The starting design was a nanobody modelled against a bacterial GYD family protein, sitting across a helix, the loop after it and the neighbouring strands.

Target sequence: MSEFVMLTRLSANAVHLPMALEELEKKIMAQIRSECPRVEWLHSYAILGPYDYMDIFRAPDDADAFKVATIIRSYGYAHTEIWGAKEWQAFKALIRDLSREQ

Starting nanobody: QWQLVESGGGLVQAGGSLRLSCTASGFTVRKNVMGWYRQTAGNEREWVAFIKESGSTEYADSVEGRFTISRDNAKNTVYLQMNSLKPEDTAVYYCAAFIDGDDARFWRIYWGQGTPVTVSS

Co-folded model of the target and the binder:
């Protein structure tokens, strides 16, 4: 399982949503569940800065991350970026055999 | 009360076939993503197959071409037809249902009790 950080910014045309933002969220997440049921949503935050939302999810590989991004972008109300991520202790374990000359 | 009951497991010789059944109660298999997972001792559950609400199917590479997931909506039951079985298919097989909860971001996976399958060489 790989971890991903997803950053989402609502586009200017989101003020013209035909439905409440919570209803759009439910529709998008239902489609993600249907198309990518092996994705595990870990954390969600509203954030301050150039992005509106940050989500952390796990998936078996990056194919599911591409599907998640494509599904969200297909609605036309948000821009999203997805970054590969590794928890700090897991990252240190991965690189433990990398060593410097004594 | 949501419940999944698996059946059809057993002992079979390599090259043989088994059909697993999973009957759901408390929800409708047609309206949910359904799947099969398997687990060997000391390992995490491994995805095997799923069937979407639309009826579209997906399979793990290790079983594609040998296993077929299907459903009978009138019986509220999901099947896994396992053909050309190999010793490495030996595991406890679990039915899974991917249920939408009130929180859209944190859907739940409901598991059955498991049905053991042993493939002898």
């Amino acid at each position: 399982m790989s971890e991903f950080v997803m950053l989402t910014r609502l586009s200017a045309n989101a003020v013209h949503l035909p439905m409440a933002l919570e209803e759009l969220e439910k529709k998008i997440m239902a489609q993600i569940r249907s198309e990518c049921p092996r994705v595990e949503w870990l954390h969600s935050y509203a954030i301050l800065g150039p992005y509106d939302y940050m989500d952390i999810f796990r998936a078996p590989d990056d194919a599911d991350a591409f599907k998640v991004a494509t599904i969200i972008r297909s609605y036309g109300y948000a821009h999203t970026e997805i970054w590969g991520a590794k928890e700090w202790q897991a990252f240190k374990a991965l690189i433990r055999d990398l060593s410097r000359e004594q | 009360q949501w419940q999944l009951v698996e059946s059809g497991g057993g002992l079979v010789q390599a090259g043989g076939s088994l059909r697993l059944s999973c009957t759901a109660s408390g929800f409708t298999v047609r309206k949910n993503v359904m799947g099969w997972y398997r687990q060997t001792a000391g390992n995490e559950r491994e995805w095997v197959a799923f069937i979407k609400e639309s009826g579209s199917t997906e399979y793990a590479d290790s079983v594609e071409g040998r296993f077929t997931i299907s459903r009978d909506n009138a019986k509220n039951t999901v099947y896994l037809q396992m053909n050309s079985l190999k010793p490495e298919d030996t595991a406890v097989y679990y039915c899974a249902a991917f249920i939408d909860g009130d929180d859209a971001r944190f859907w739940r996976i409901y598991w059955g009790q498991g049905t053991p399958v042993t493939v002898s060489s």

All structures and outcomes here came from computation, not experiment. Numbering runs sequentially along each chain, without an antibody scheme.

CDR3 lay over the helix and strands, with Trp107 against target Met29, Ile32 and Arg33, and Phe106 against target Trp41 and Leu42. Binder Val33, Phe50 and Phe98 gathered around target Pro37. Salt bridges joined binder Lys52 to target Glu35, binder Glu53 and Asp100 to target Arg33, and binder Arg105 to target Glu25 and Asp55. Each variant was built on, and compared with, the best design so far, called the template.

## Variant 1: F106Y

F106Y, in CDR3, was disfavored by the calculation. Phenylalanine had rested on target Trp41 and Leu42. The mutation added only a hydroxyl, but the variant could not be placed reliably, leaving no new contacts to explain the result.

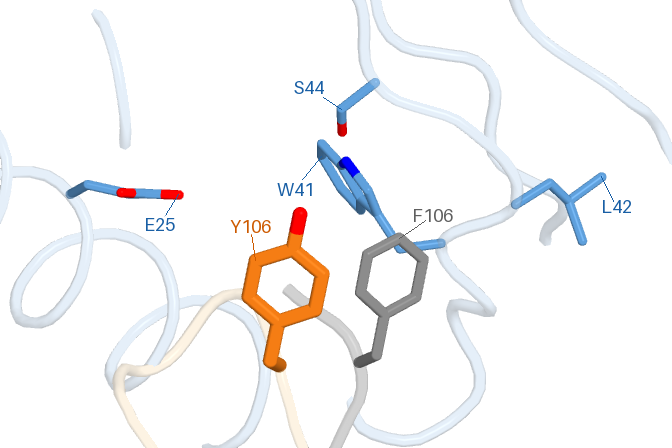
F106Y overlaid on the template's pose, with the old side chain in gray, the new one in orange, and target Glu25, Trp41, Leu42 and Ser44 in blue. In every panel, a dashed line is a polar contact in that particular model; a bond that most other predictions lack is treated as absent in the text.

## Variant 2: K52R

The CDR2 mutation K52R outperformed the start in silico and became the template. Lysine's salt bridge to target Glu35 gave way to packing against Ser34 and Glu35 and hydrogen bonds to their backbone. Arginine's broad guanidinium group probably suited the carbonyls exposed at the end of this helix.

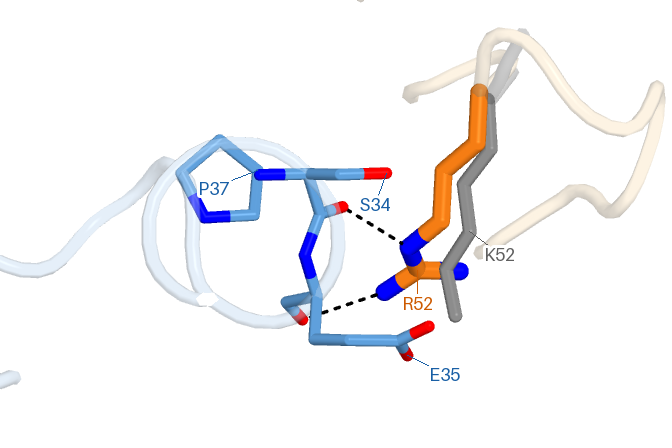
K52R beside target Ser34, Glu35 and Pro37.

## Variant 3: F98L

F98L left the computed ranking essentially unchanged and was not kept. At this CDR3 position, leucine lay against target Arg33 and Pro37 just as phenylalanine had, suggesting that the contact did not require an aromatic ring.

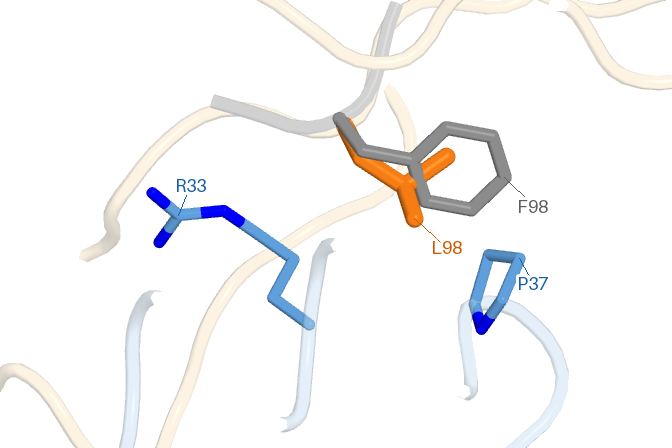
F98L with target Arg33 and Pro37.

## Variant 4: R105N

The calculation strongly disfavored R105N. From CDR3, arginine had paired with target Glu25 and Asp55 while leaning on Met29 and Trp41. No dependable pose emerged with asparagine, which presumably lacked both the reach and the charge for this acidic patch.

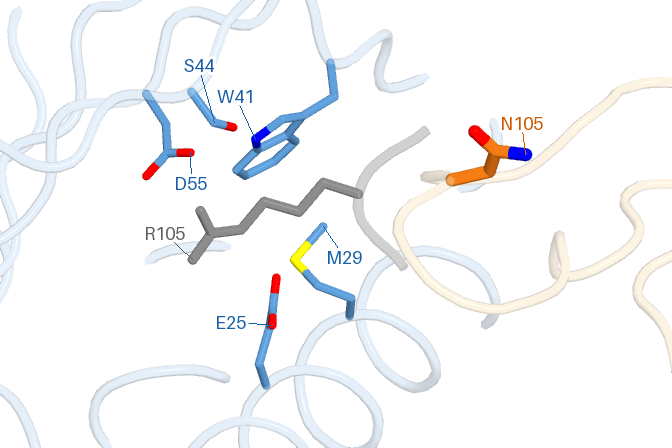
R105N overlaid on the template's pose, near target Glu25, Met29, Trp41 and Asp55.

## Variant 5: D100L

D100L, also in CDR3, was favored by the calculation and carried forward. Aspartate's salt bridge to target Arg33 was exchanged for a leucine contact with target Met29. Arg33 found other partners, hydrogen bonding to binder Asn32 and the backbone of Phe98 and touching Val33. Meanwhile, binder Val33 lost target Ser34, and binder Arg52 lost target Glu35. Covering the methionine and rearranging the contacts around Arg33 apparently outweighed those losses.

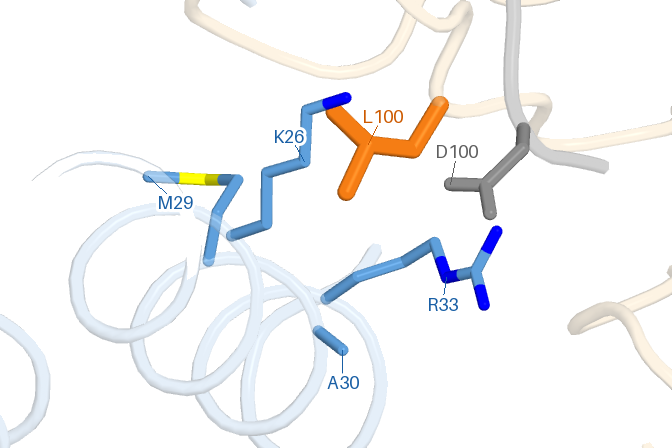
D100L among target Lys26, Met29, Ala30 and Arg33.

## Variant 6: V33A

V33A underperformed badly in silico. This CDR1 valine had nestled against target Arg33 and Pro37, and the alanine variant had no reliable placement. Trimming the branched side chain to a methyl group may have left a gap where the target helix meets its loop.

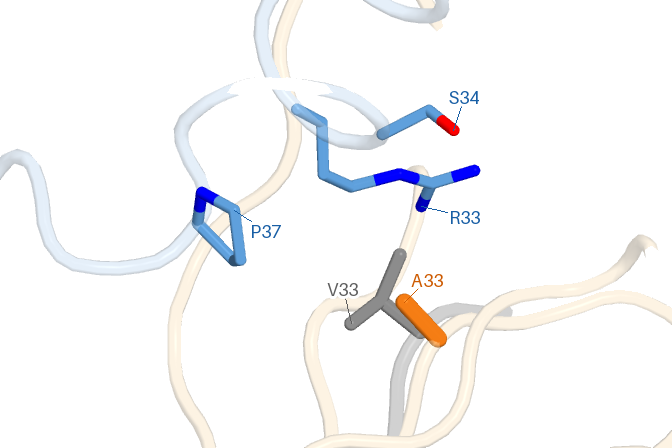
V33A overlaid on the template's pose, with target Arg33, Ser34 and Pro37.

## Variant 7: D102K

The CDR3 charge reversal D102K was disfavored by the calculation. Aspartate had only grazed target Glu22 and Lys26, and lysine kept no consistent contact. Binder Glu53 gained a hydrogen bond to target Ser34, while binder Arg105 lost its packing against target Asp55. Repulsion from Lys26 was a possible cause, though such faint contacts offered little evidence.

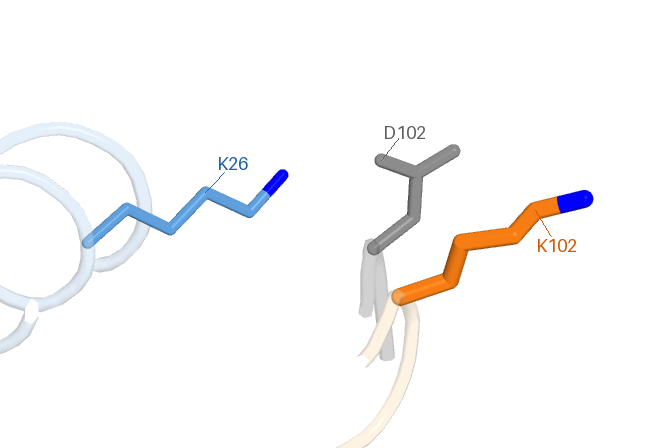
D102K near target Lys26.

## Variant 8: W107L

With W107L, the nanobody underperformed the template in silico by a wide margin. The CDR3 tryptophan had spanned target Met29, Ile32, Arg33, Pro37, Val39 and Trp41, linking helix, loop and strand. Leucine, although hydrophobic, was probably too small to fill that space, and the variant's pose remained uncertain.

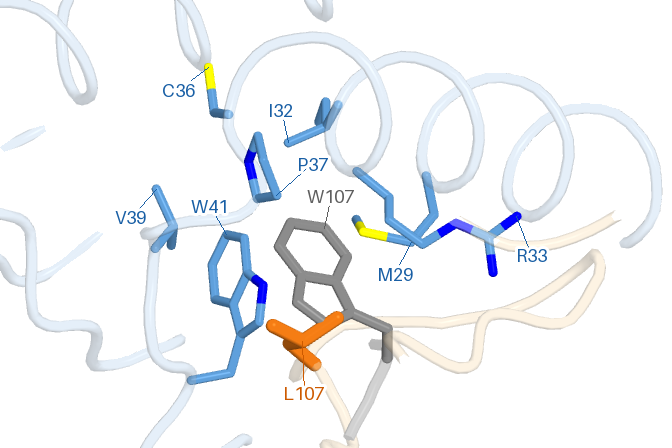
W107L overlaid on the template's pose, among target Met29, Ile32, Arg33, Pro37, Val39 and Trp41.

## Variant 9: N32W

N32W, in CDR1, was heavily disfavored by the calculation. Tryptophan lay against target Arg33 in place of asparagine's hydrogen bond, and Arg33 also lost its contacts with binder Val33 and the Phe98 backbone. New contacts with target Ser34 and Glu35 did not compensate. The bulky ring seemed to disrupt the network holding the arginine.

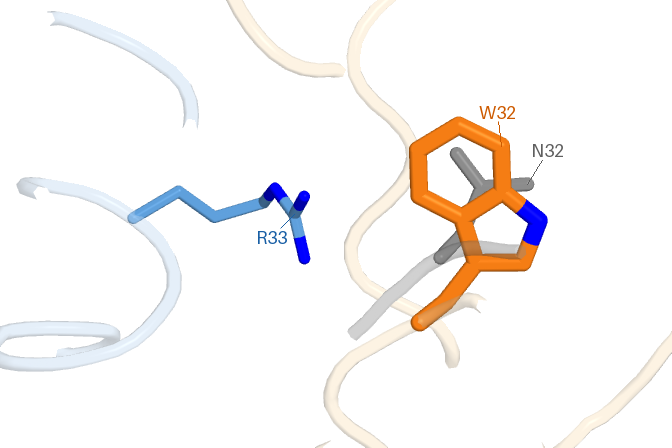
N32W beside target Arg33.

## Variant 10: I99W

I99W underperformed in silico. Both side chains merely brushed target Arg33 from CDR3, so the effect was probably indirect. Binder Asn32 and Val33 lost their hold on Arg33 and binder Phe106 left target Met29, despite gains elsewhere at target Ser34 and Glu35.

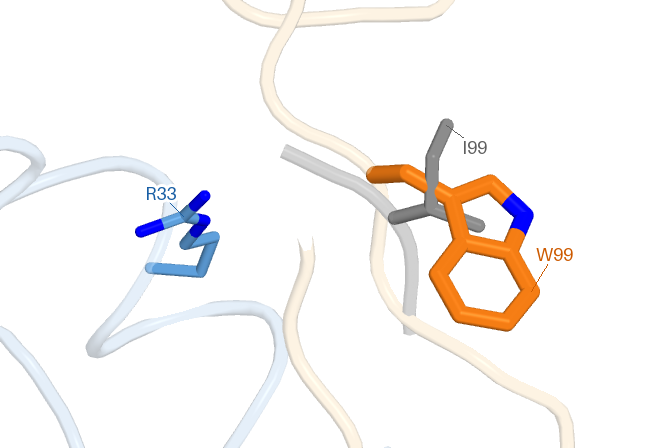
I99W near target Arg33.

## Variant 11: K31D and F106Y

Together, K31D and F106Y were favored by the calculation, and both entered the template. Position 31, in CDR1, only skimmed target Arg33 before and after. Binder Phe106 had contacted target Met6, Met29, Trp41 and Asp55; tyrosine kept Met29 and Trp41, lay along Leu42, His43 and Ser44, and hydrogen bonded to the Leu42 backbone.

Hydrogen bonds also formed from binder Glu53 to target Ser34 and from the binder's Gly101 backbone to target Lys26, while binder Arg105 and Trp107 lost target Asp55 and Pro37, respectively. The new strand contacts may have helped, as may a negative charge near Arg33. Neither mutation could be credited alone, especially since F106Y had been disfavored on the starting design.

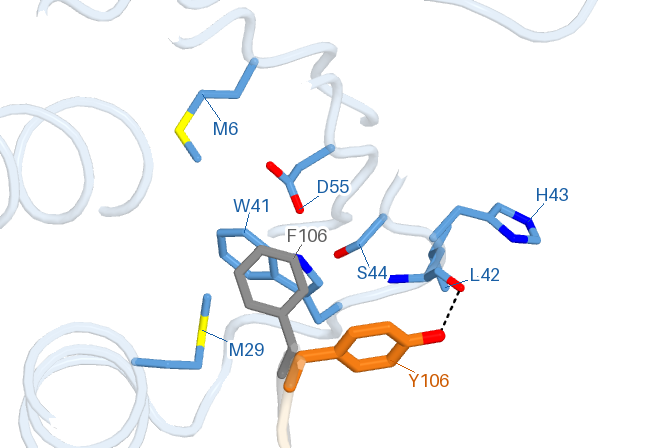
F106Y with target Met6, Met29, Trp41, Leu42, His43, Ser44 and Asp55.

## Variant 12: R52Y

The calculation sharply disfavored R52Y. Arginine had hydrogen bonded to the backbone of target Ser34, whereas the tyrosine variant found no convincing pose. A rigid, neutral ring probably fitted the helix end less well than a flexible, positive arginine or lysine.

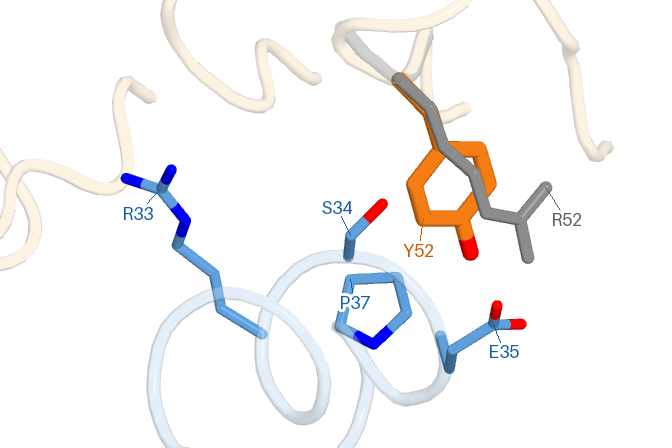
R52Y overlaid on the template's pose, near target Arg33, Ser34, Glu35 and Pro37.

## Variant 13: F98L

On the current template, F98L outperformed in silico and was retained. Leucine preserved the packing against target Arg33 and Pro37, along with the binder's backbone hydrogen bond to Arg33. The contacts did not explain the gain, or why the same mutation had been neutral earlier.

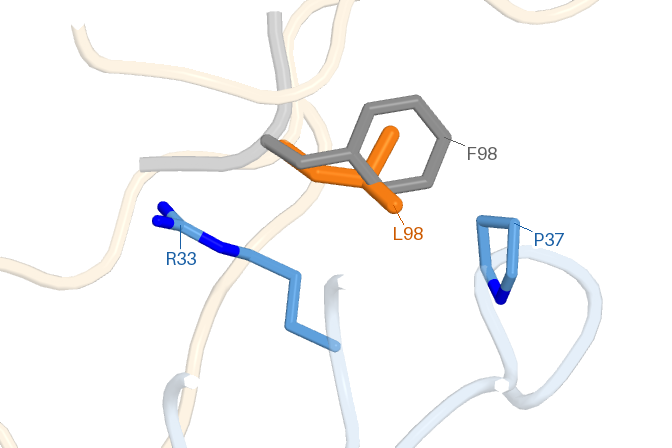
F98L beside target Arg33 and Pro37.

## Variant 14: L98Y and L100K

Combining L98Y with L100K gave a variant that greatly underperformed in silico. Binder Leu98 had met target Arg33 and Pro37, and binder Leu100 had covered target Lys26, Met29 and Ala30. The new complex could not be modelled with confidence. Tyrosine might have crowded the proline, or lysine might have been repelled by Lys26 and Arg33, but the effects could not be separated.

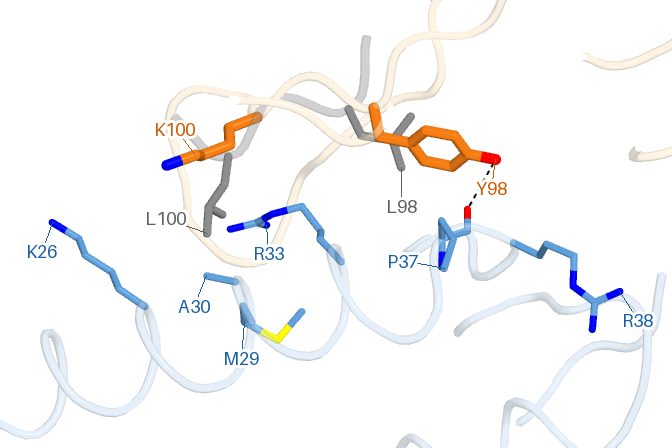
L98Y and L100K with target Lys26, Met29, Ala30, Arg33, Pro37 and Arg38.

## Variant 15: Y106D

Y106D was strongly disfavored by the calculation. Tyrosine had covered target Met29 and the strand from Trp41 to Ser44, where aspartate made no lasting contact. Target Arg33 also lost interactions with binder Asn32, Val33 and Glu53, although contacts appeared elsewhere on the helix. A short carboxylate was presumably a poor substitute for an aromatic ring on this partly hydrophobic surface.

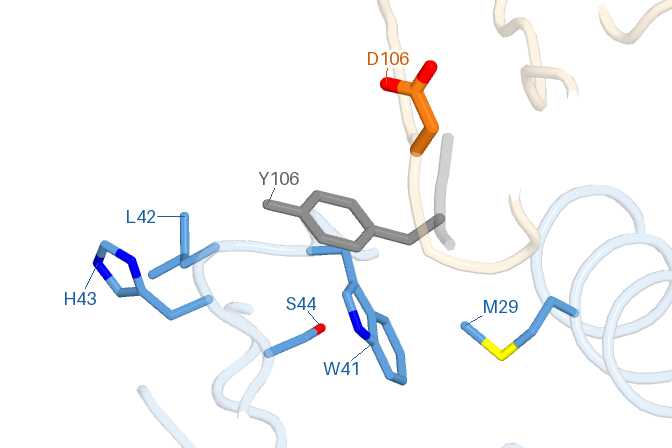
Y106D with target Met29, Trp41, Leu42, His43 and Ser44.

## Variant 16: R105N

R105N, now on the updated template, again underperformed severely in silico. Arginine had formed a salt bridge with target Glu25 and rested against Ser44 and Tyr53; asparagine scarcely reached Glu25, Met29 and Ser44. Binder Leu100 also lost target Lys26, and binder Tyr106 lost target Met29, suggesting that the arginine helped seat the surrounding loop.

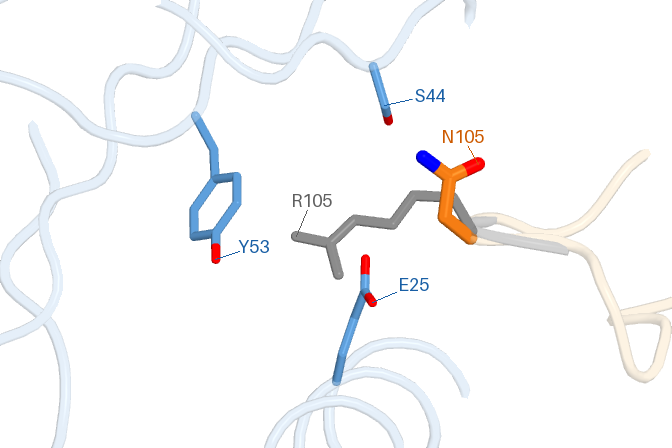
R105N near target Glu25, Ser44 and Tyr53.

## Variant 17: L100Q

The calculation disfavored L100Q by a large margin. Leucine's packing against target Lys26, Met29 and Ala30 dwindled to glancing contacts with Lys26, Met29 and Arg33. Binder Arg105 and Tyr106 engaged target Asp55, but hydrogen bonds to target Lys26, Ser34 and Leu42 disappeared. As the earlier aspartate had also suggested, this face of the helix seemed to prefer a nonpolar partner.

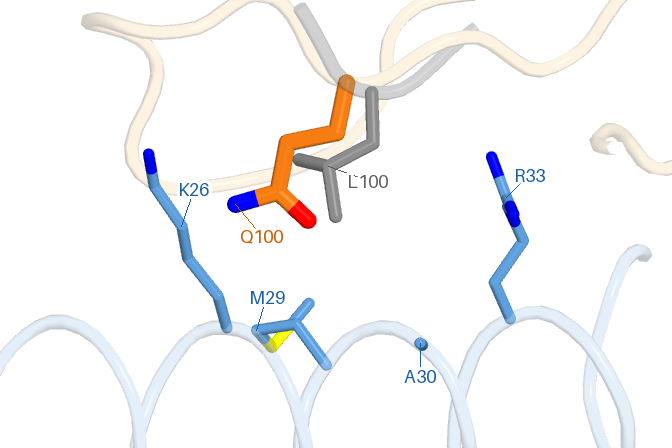
L100Q among target Lys26, Met29, Ala30 and Arg33.

## Variant 18: R105M

R105M underperformed in silico, though less severely than R105N. Arginine's salt bridge to target Glu25 and packing against Ser44 and Tyr53 gave way to faint contacts with Glu25, Met29 and Ser44, and binder Tyr106 lost target Met29. Methionine's length may have softened the loss, but it could not supply the charge.

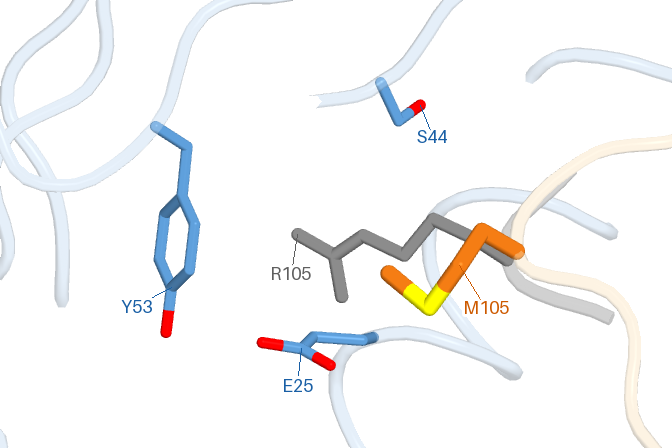
R105M near target Glu25, Ser44 and Tyr53.

## The final design and the target's preferences

Variant 13 was the best overall, carrying K31D, K52R, F98L, D100L and F106Y. It far outperformed the start in silico, and its interface was predicted with confidence.

Final nanobody: QWQLVESGGGLVQAGGSLRLSCTASGFTVRDNVMGWYRQTAGNEREWVAFIRESGSTEYADSVEGRFTISRDNAKNTVYLQMNSLKPEDTAVYYCAALILGDDARYWRIYWGQGTPVTVSS

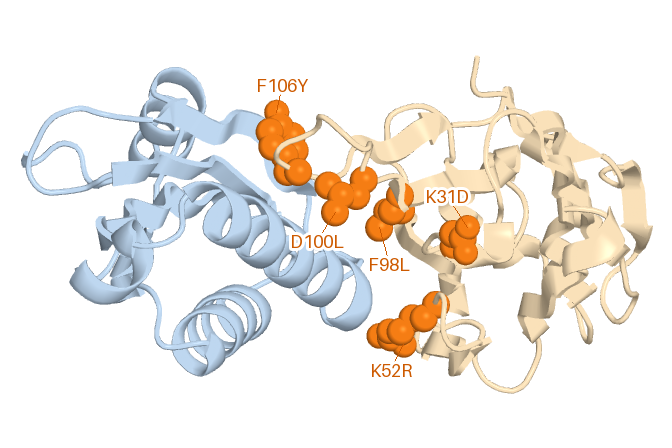
The final complex, with the target in pale blue, the binder in pale orange and the side chains that differ from the start as orange spheres.

The predictions favored a hydrophobic CDR3 surface around target Met29: tryptophan at binder position 107 to span helix and strand, leucine at 100 against the helix, and an aromatic ring at 106 along the strand. Tyrosine there added a hydrogen bond to the target backbone, though it was favored only alongside K31D on a later template. Near target Arg33 and Pro37, the preference was for medium-sized nonpolar side chains, valine at 33 and leucine at 98.

Around that core, the calculation favored well-placed polar groups. Binder Arg105 offered length and positive charge to target Glu25, binder Arg52 donated a hydrogen bond to the target's Ser34 backbone, and the binder's compact Asn32 joined Glu53 in holding target Arg33.

The predictions argued against shrinking binder positions 33 or 107, removing the charge at 105, or putting polar residues at 100, lysine at 102 or aspartate at 106. They also disfavored bulky aromatic rings at 32, 52 and 99, beside the hydrogen bonds at the end of the target helix.